Mutating a minibinder against a MIP18 family-like domain

The surface this binder covers is a largely hydrophobic patch, formed by a helix and neighbouring loops, with charged and polar side chains around its rim. It belongs to a MIP18 family-like domain-containing protein from the Patescibacteria group. The binder is an 82-residue helical miniprotein. Every structure and binding outcome here is a computed prediction, with no experimental measurement behind it.

Target sequence: MMTKQQVWDKLRKVIDPELKINIVDLGLVYKVTVGKKIHILMTLTSPGCPLAGMFEALVKHALKQLPRIDVDRDVQIELTFDPPWTSDMMSEAAKAELGF

Starting binder: GRRLSREEERILERFLVMMAQAYFEMGLSLDELRDLMLEAIEDEELRRLLRDFWEEFREFARRFRGDFRSFLRAFREWRRRR

In the starting model, the binder's first helix lies across the patch, with M18 reaching target P17, L51, M54, F55 and L58. Its second helix meets target M54 and A57, and binder E32 forms a salt bridge with target K64. Each step mutates the best design so far and is compared with it.

Does R14V favour predicted binding or disfavour it?

Result: Neither, it seems. Binder R14, in the first helix, rests against target P17 and E18 and forms a salt bridge with E18. Valine keeps the packing, gives up the charge pair and adds target L51, which binder I41 now reaches too. The extra hydrophobic contact may offset the lost bridge. The starting design stays.

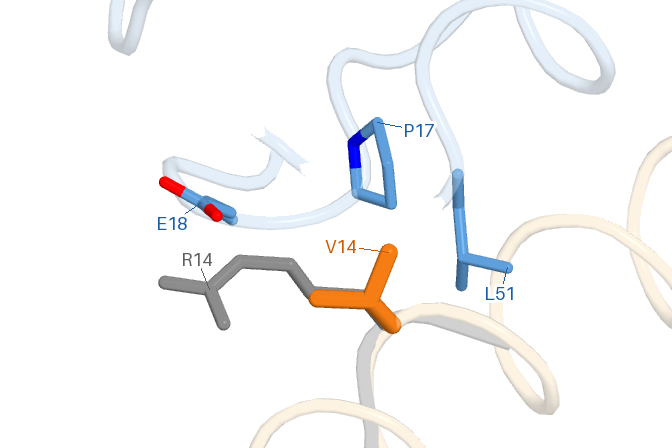
R14V beside target P17, E18 and L51, with the old side chain in gray, the new one in orange and target residues in blue. Each close-up shows one of several predicted models, with close polar atoms joined by dashes; only those that persist from model to model count as bonds in the text.

What verdict would you give I41L for modelled binding to the target?

Result: Neutral; predicted binding is flat. In the loop after the binder's second helix, isoleucine and leucine both sit against target M54, and binder L46 picks up target L51. Either branching pattern appears to suit this spot. I41 remains.

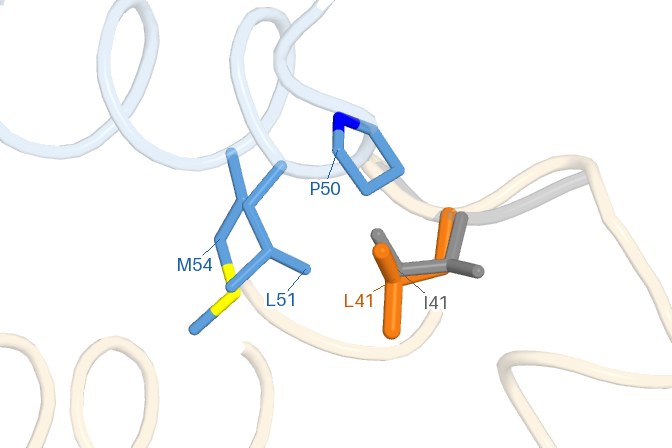
I41L with target P50, L51 and M54.

Is E13K/R69F predicted to improve binding, or is it a liability?

Result: Neither; it comes out neutral. Binder E13, in the first helix, forms a salt bridge with target K20, whereas lysine only brushes that residue. In the fourth helix, R69 grazes target I15 and K20, and phenylalanine finds no lasting contact. The bridge looks dispensable, perhaps because water competes for exposed charges. Neither mutation is kept.

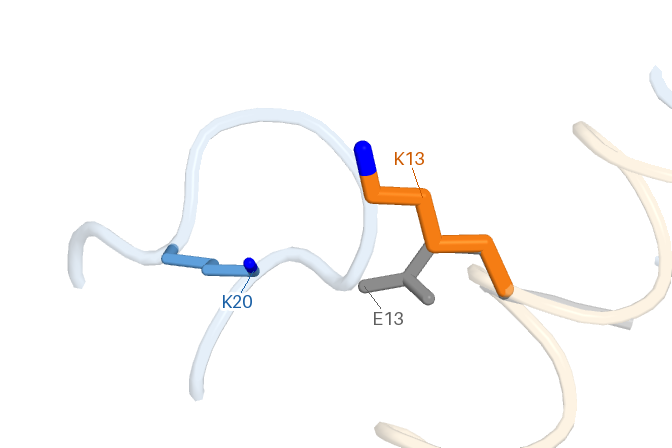
E13K next to target K20.

In your view, is the L46I variant a gain or a loss for predicted binding?

Result: Seemingly neither; a wash. Position 46, in the binder's third helix, leans on target P50 with either side chain. A proline ring offers a small nonpolar surface that both isomers can apparently cover, and L46 stays.

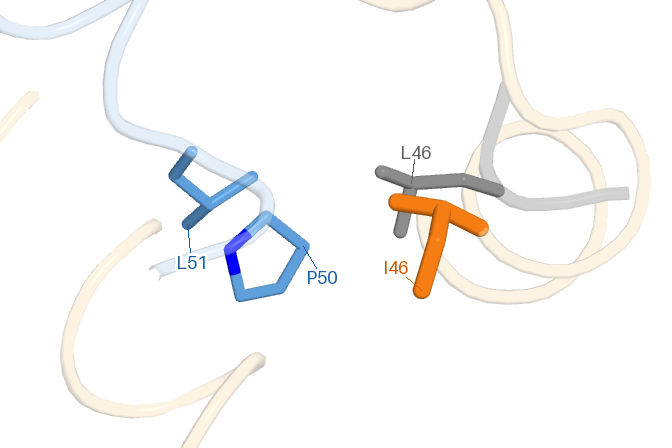
L46I near target P50 and L51.

True or false: with I11L, the binder is no longer expected to bind as well as the best design so far.

Result: False; it is predicted to bind about as well. Binder I11, early in the first helix, touches target P50 and L51, and leucine does the same. Here too, hydrophobic bulk seems to matter more than exact shape. The mutation is set aside.

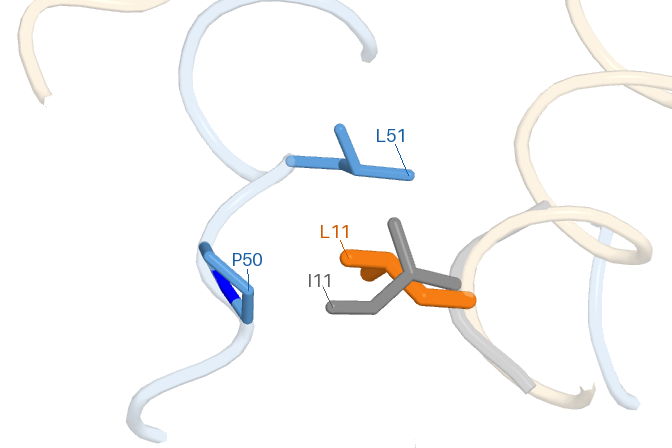
I11L against target P50 and L51.

Does L28Q/L50Y favour binding in the model, or disfavour it?

Result: Disfavours it, heavily. Binder L28, in the loop between the first two helices, lies against target H61, while binder L50, in the third helix, only skims target L51. The variant yields no reliable bound arrangement, so its contacts cannot be read. Glutamine may be a poor cover for the histidine ring, or tyrosine may crowd the binder's own core. Both leucines stay.

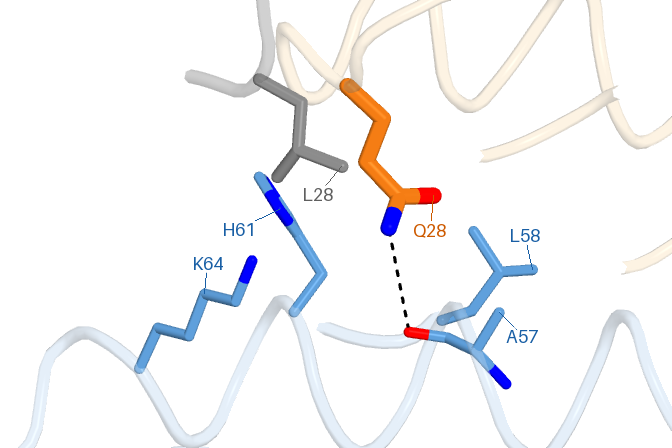
L28Q with target A57, L58, H61 and K64.

How would you judge M19S for predicted binding?

Result: Neutral; the prediction hardly moves. Binder M19, in the first helix, packs against target M54, which the short, polar serine scarcely reaches. Binder I41 gains target L51. Several other binder side chains surround M54, which may explain why this one can be spared. M19 is retained.

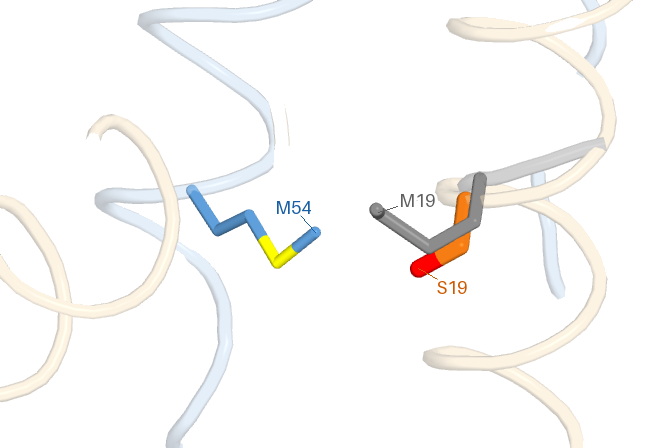
M19S beside target M54.

Does V17T/Q21A improve predicted binding, or is it a liability?

Result: It's a liability in the model. Both positions lie in the binder's first helix. Threonine keeps valine's contact with target P17 and adds K20. Alanine still touches target I15, but loses glutamine's hydrogen bond to the I15 backbone and its contact with L58.

Nearby, binder M26 trades target L58 for K13, while binder L36 gains target L58 and binder L72 gains target K20. The missing hydrogen bond is a plausible cause, though threonine is also changing the surface and cannot be cleared. The pair is dropped.

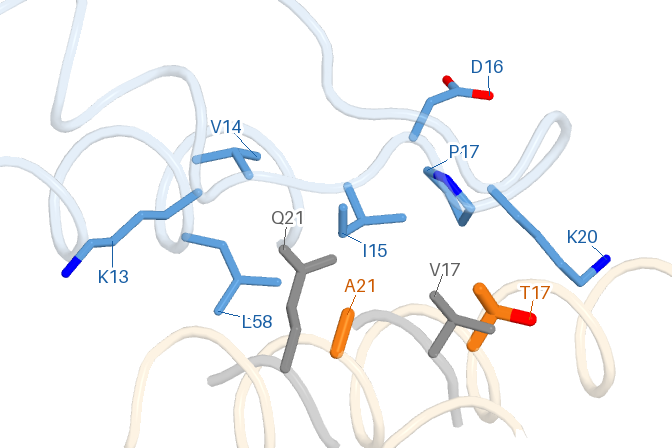
V17T/Q21A among target residues including I15, P17, K20 and L58.

Would you call F68K a gain or a loss for modelled binding?

Result: Seemingly a wash. Binder F68, in the fourth helix, just grazes target I15, and lysine makes no consistent contact. Binder A40 gains target G53, binder M19 loses target M54, and binder R76 no longer sits near the like charge of target K20. These shifts may cancel, or may all be minor. F68 stays.

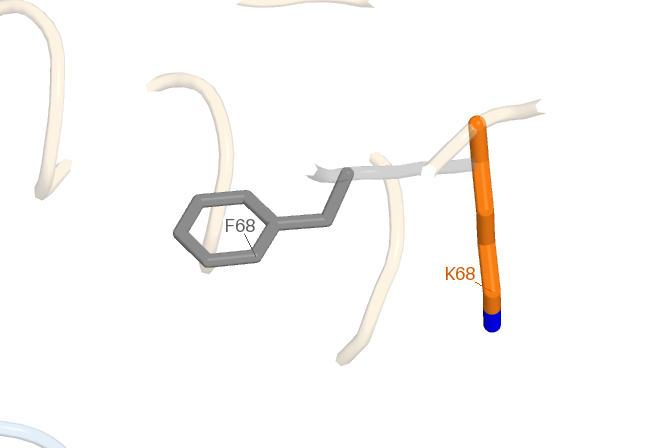
F68K, with the old binder laid onto the new pose and no target residue close enough to draw.

True or false: Q21E/L28I leaves the binder with weaker predicted binding than the best design so far.

Result: True, it is predicted to bind much less well. Glutamate at binder position 21 keeps the hydrogen bond to the backbone of target I15 but loses L58. Isoleucine at 28 still meets target H61. Binder M19 and L36 both come off target M54, and L36 also leaves A57.

A charge beside a hydrophobic patch could be costly, and a beta-branched residue could reshape the loop. Both Q21 replacements lose L58, but neither comes alone, so the blame is unsettled. The starting design stands.

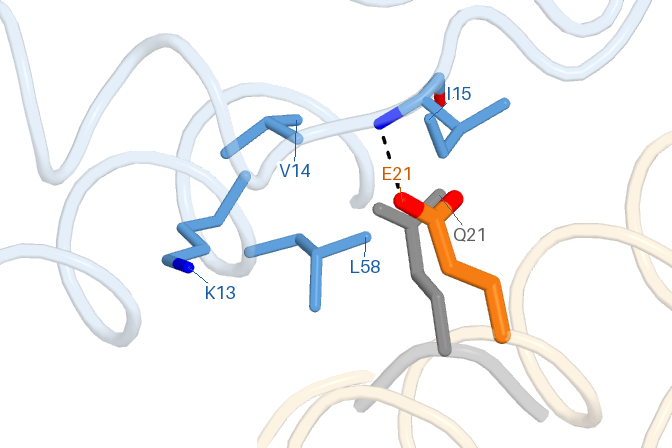
Q21E with target K13, V14, I15 and L58.

Is L36N expected to favour binding or disfavour it?

Result: Favours it, by prediction. Binder L36, in the second helix, packs against target M54 and A57, whereas asparagine turns up against H61. Binder M37 gains target L58 and binder I41 gains target L51, while binder A40 loosens from target M54.

A smaller, polar side chain may suit the histidine at the rim and let the helix settle so that its neighbours cover more of the patch. L36N is carried forward as the best design so far.

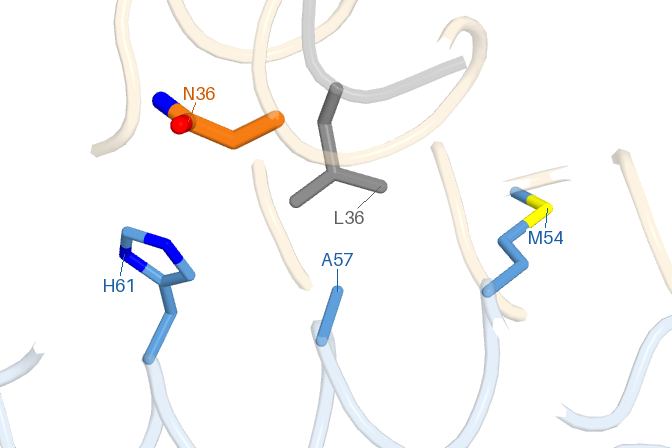
L36N with target M54, A57 and H61.

What is your verdict on E25D/A40D for computed binding?

Result: Unfavourable; predicted binding goes down. Binder position 25, in the first helix, only brushes target Q65 with either acid. A40, in the second helix, lies lightly against target G53, M54 and A57, and aspartate holds none of them. Binder I41 loses target L51, and binder L46 loses target P50.

Since those losses cluster near position 40, a charge facing nonpolar surface is the likelier problem, although the pair does not prove it. Neither mutation is kept.

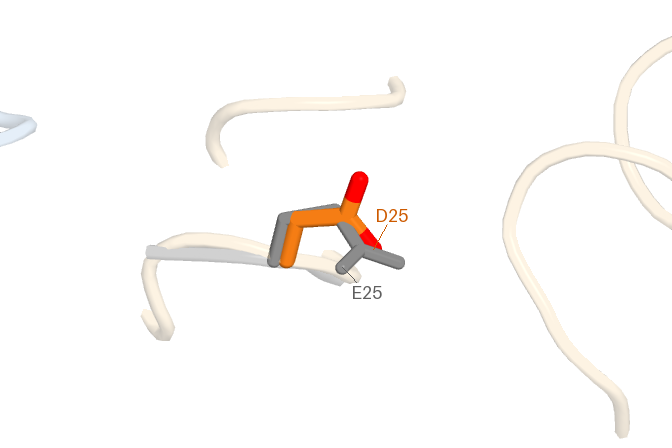
E25D, with no target residue near enough to be drawn.

In the model, does M18L/M37I improve binding, or is it a liability?

Result: It's a large predicted liability. Leucine at binder position 18 touches the same target residues as methionine: P17, L51, M54, F55 and L58. Isoleucine at 37, in the second helix, keeps target M54 and A57 but misses L58, and binder I41 loses target L51.

These modest changes do not fully explain so large a drop. Methionine's long, flexible chain may fit where a branched one cannot, at either position. Both methionines stay.

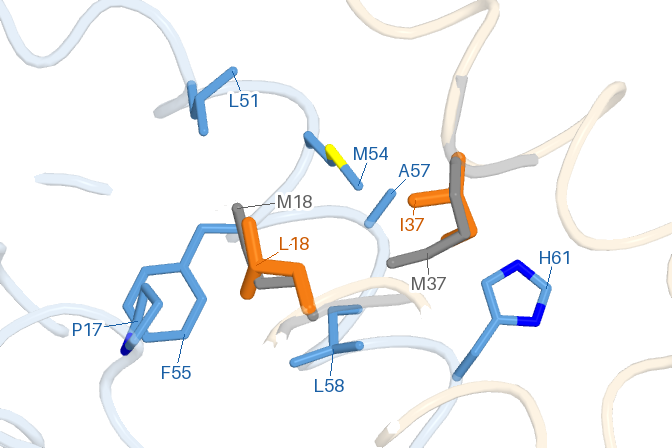
M18L/M37I against target residues including P17, L51, M54, F55, A57 and L58.

Do you expect the R3N variant to be a gain or a loss for binding?

Result: Seemingly neither, as predicted binding is unchanged. Position 3 lies in the binder's opening loop, where neither arginine nor asparagine holds on to the target. The mutation is not adopted.

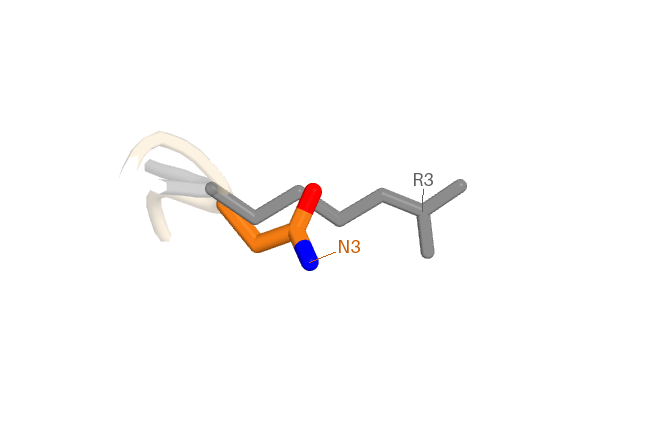
R3N, with no target residue close enough to show.

True or false: with R14Q, modelled binding falls below that of the best design so far.

Result: False; it is predicted to bind just as well. In the L36N design, binder R14 rests on target P17 and E18 without the earlier salt bridge, and glutamine reproduces that packing. Together with valine, this suggests that the position needs no positive charge. R14 remains.

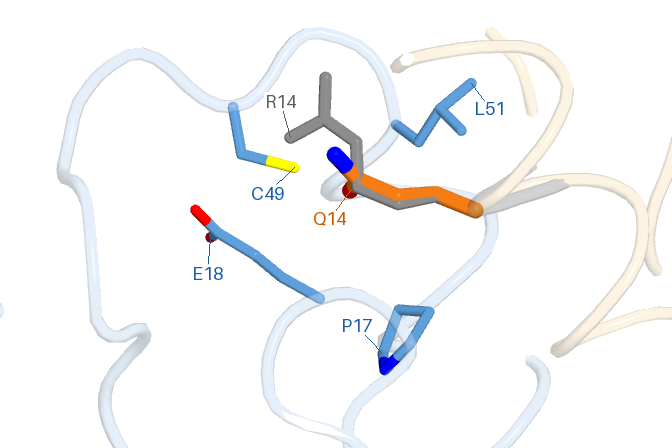
R14Q near target P17, E18, C49 and L51.

Does L28M/M37I favour or disfavour predicted binding?

Result: Disfavours it, strongly. Methionine at binder position 28 still meets target H61, but isoleucine at 37 keeps only M54, giving up A57 and L58. Binder N36 loses target H61, which binder M26 now engages through packing and a backbone hydrogen bond. Binder I41 leaves target L51 and M54.

Both variants containing M37I fare badly and lose its L58 contact, which suggests that reach matters there. Yet every variant replacing L28 also fares badly, and neither position is changed alone. The pair is discarded.

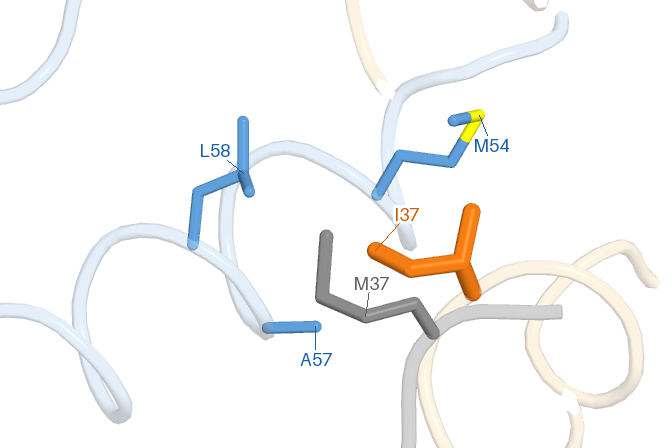
M37I with target M54, A57 and L58.

What verdict does M18F/A40I earn for predicted binding?

Result: Unfavourable; predicted binding drops sharply. Binder M18 sits in the middle of the patch, and A40 lies close to the target helix. With both enlarged, no dependable complex emerges. A rigid ring at 18 or a branched chain at 40 could keep the surfaces apart, but there are no trustworthy contacts to say which. The L36N design stands.

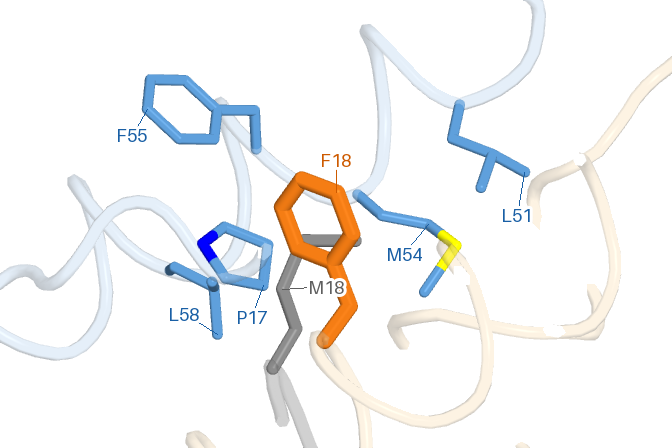
M18F with target P17, L51, M54, F55 and L58.

Should F15A/A74G improve modelled binding, or is it a liability?

Result: It improves predicted binding. Binder F15, in the first helix, packs against target M54, and alanine keeps that contact with far less bulk. Position 74, in the fourth helix, has no steady contact as alanine or glycine. Binder L38 gains target M54, binder A40 gains target G53 and binder L50 gains target L51, while the salt bridge from binder E13 to target K20 disappears.

Removing the ring may let the second and third helices close in, although an indirect effect of the glycine cannot be excluded. Both mutations join L36N in the best design so far.

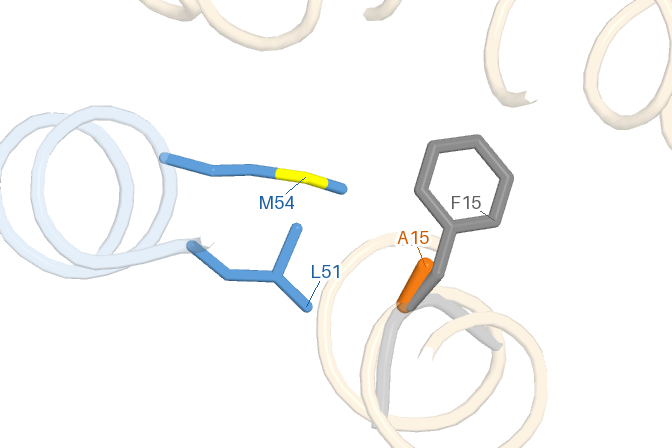
F15A beside target L51 and M54.

Is the E25K variant, in your view, a predicted gain or loss for binding?

Result: Seemingly neither. Binder E25 only skims target Q65, and lysine brushes K13, I15 and Q65 without settling on any. Reversing the charge appears to matter little at this edge, so E25 stays.

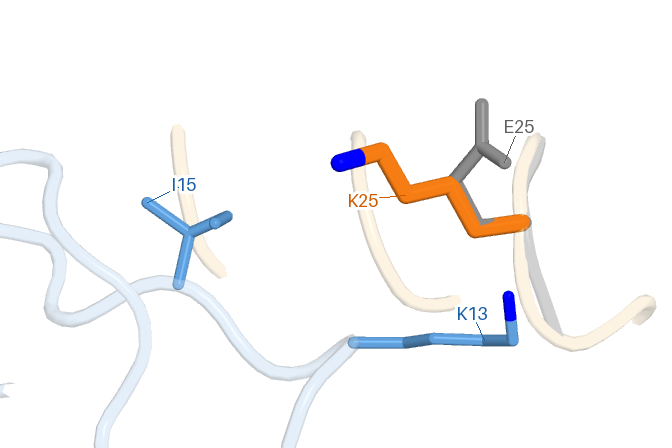
E25K near target K13 and I15.

The best design overall is F15A/L36N/A74G. It is predicted to bind better than the starting design, and its interface is modelled with confidence.

Final binder: GRRLSREEERILERALVMMAQAYFEMGLSLDELRDNMLEAIEDEELRRLLRDFWEEFREFARRFRGDFRSFLRGFREWRRRR

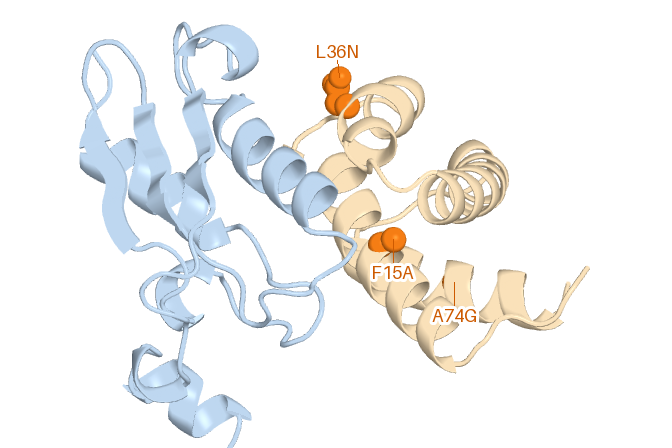
The whole final complex, with the target in pale blue, the binder in pale orange and the side chains that differ from the start as orange spheres.

The predictions favour a close hydrophobic fit over target P17, L51, M54, F55 and L58. Binder M18 and M37 supply long, flexible side chains there, and Q21 adds a neutral amide that hydrogen bonds to the backbone of target I15 while touching L58. Binder M26 covers target L58 and A62, and L28 rests on target H61. Variants replacing M18, Q21, L28 or M37 all fare worse, though always with a second mutation, so keeping them is prudent rather than individually proven.

Around that centre, the models favour room to settle: asparagine at binder position 36 beside target H61, a small residue at 40 and, in combination with G74, alanine at 15. Positions 11, 41 and 46 accept either leucine or isoleucine. The charges at binder positions 13, 14 and 25 appear negotiable, while the salt bridge from binder E32 to target K64 remains but is untested. The changes to avoid, on these predictions, are added charge at 21 or 40, extra bulk at 40, and branched or aromatic substitutes for M18 and M37.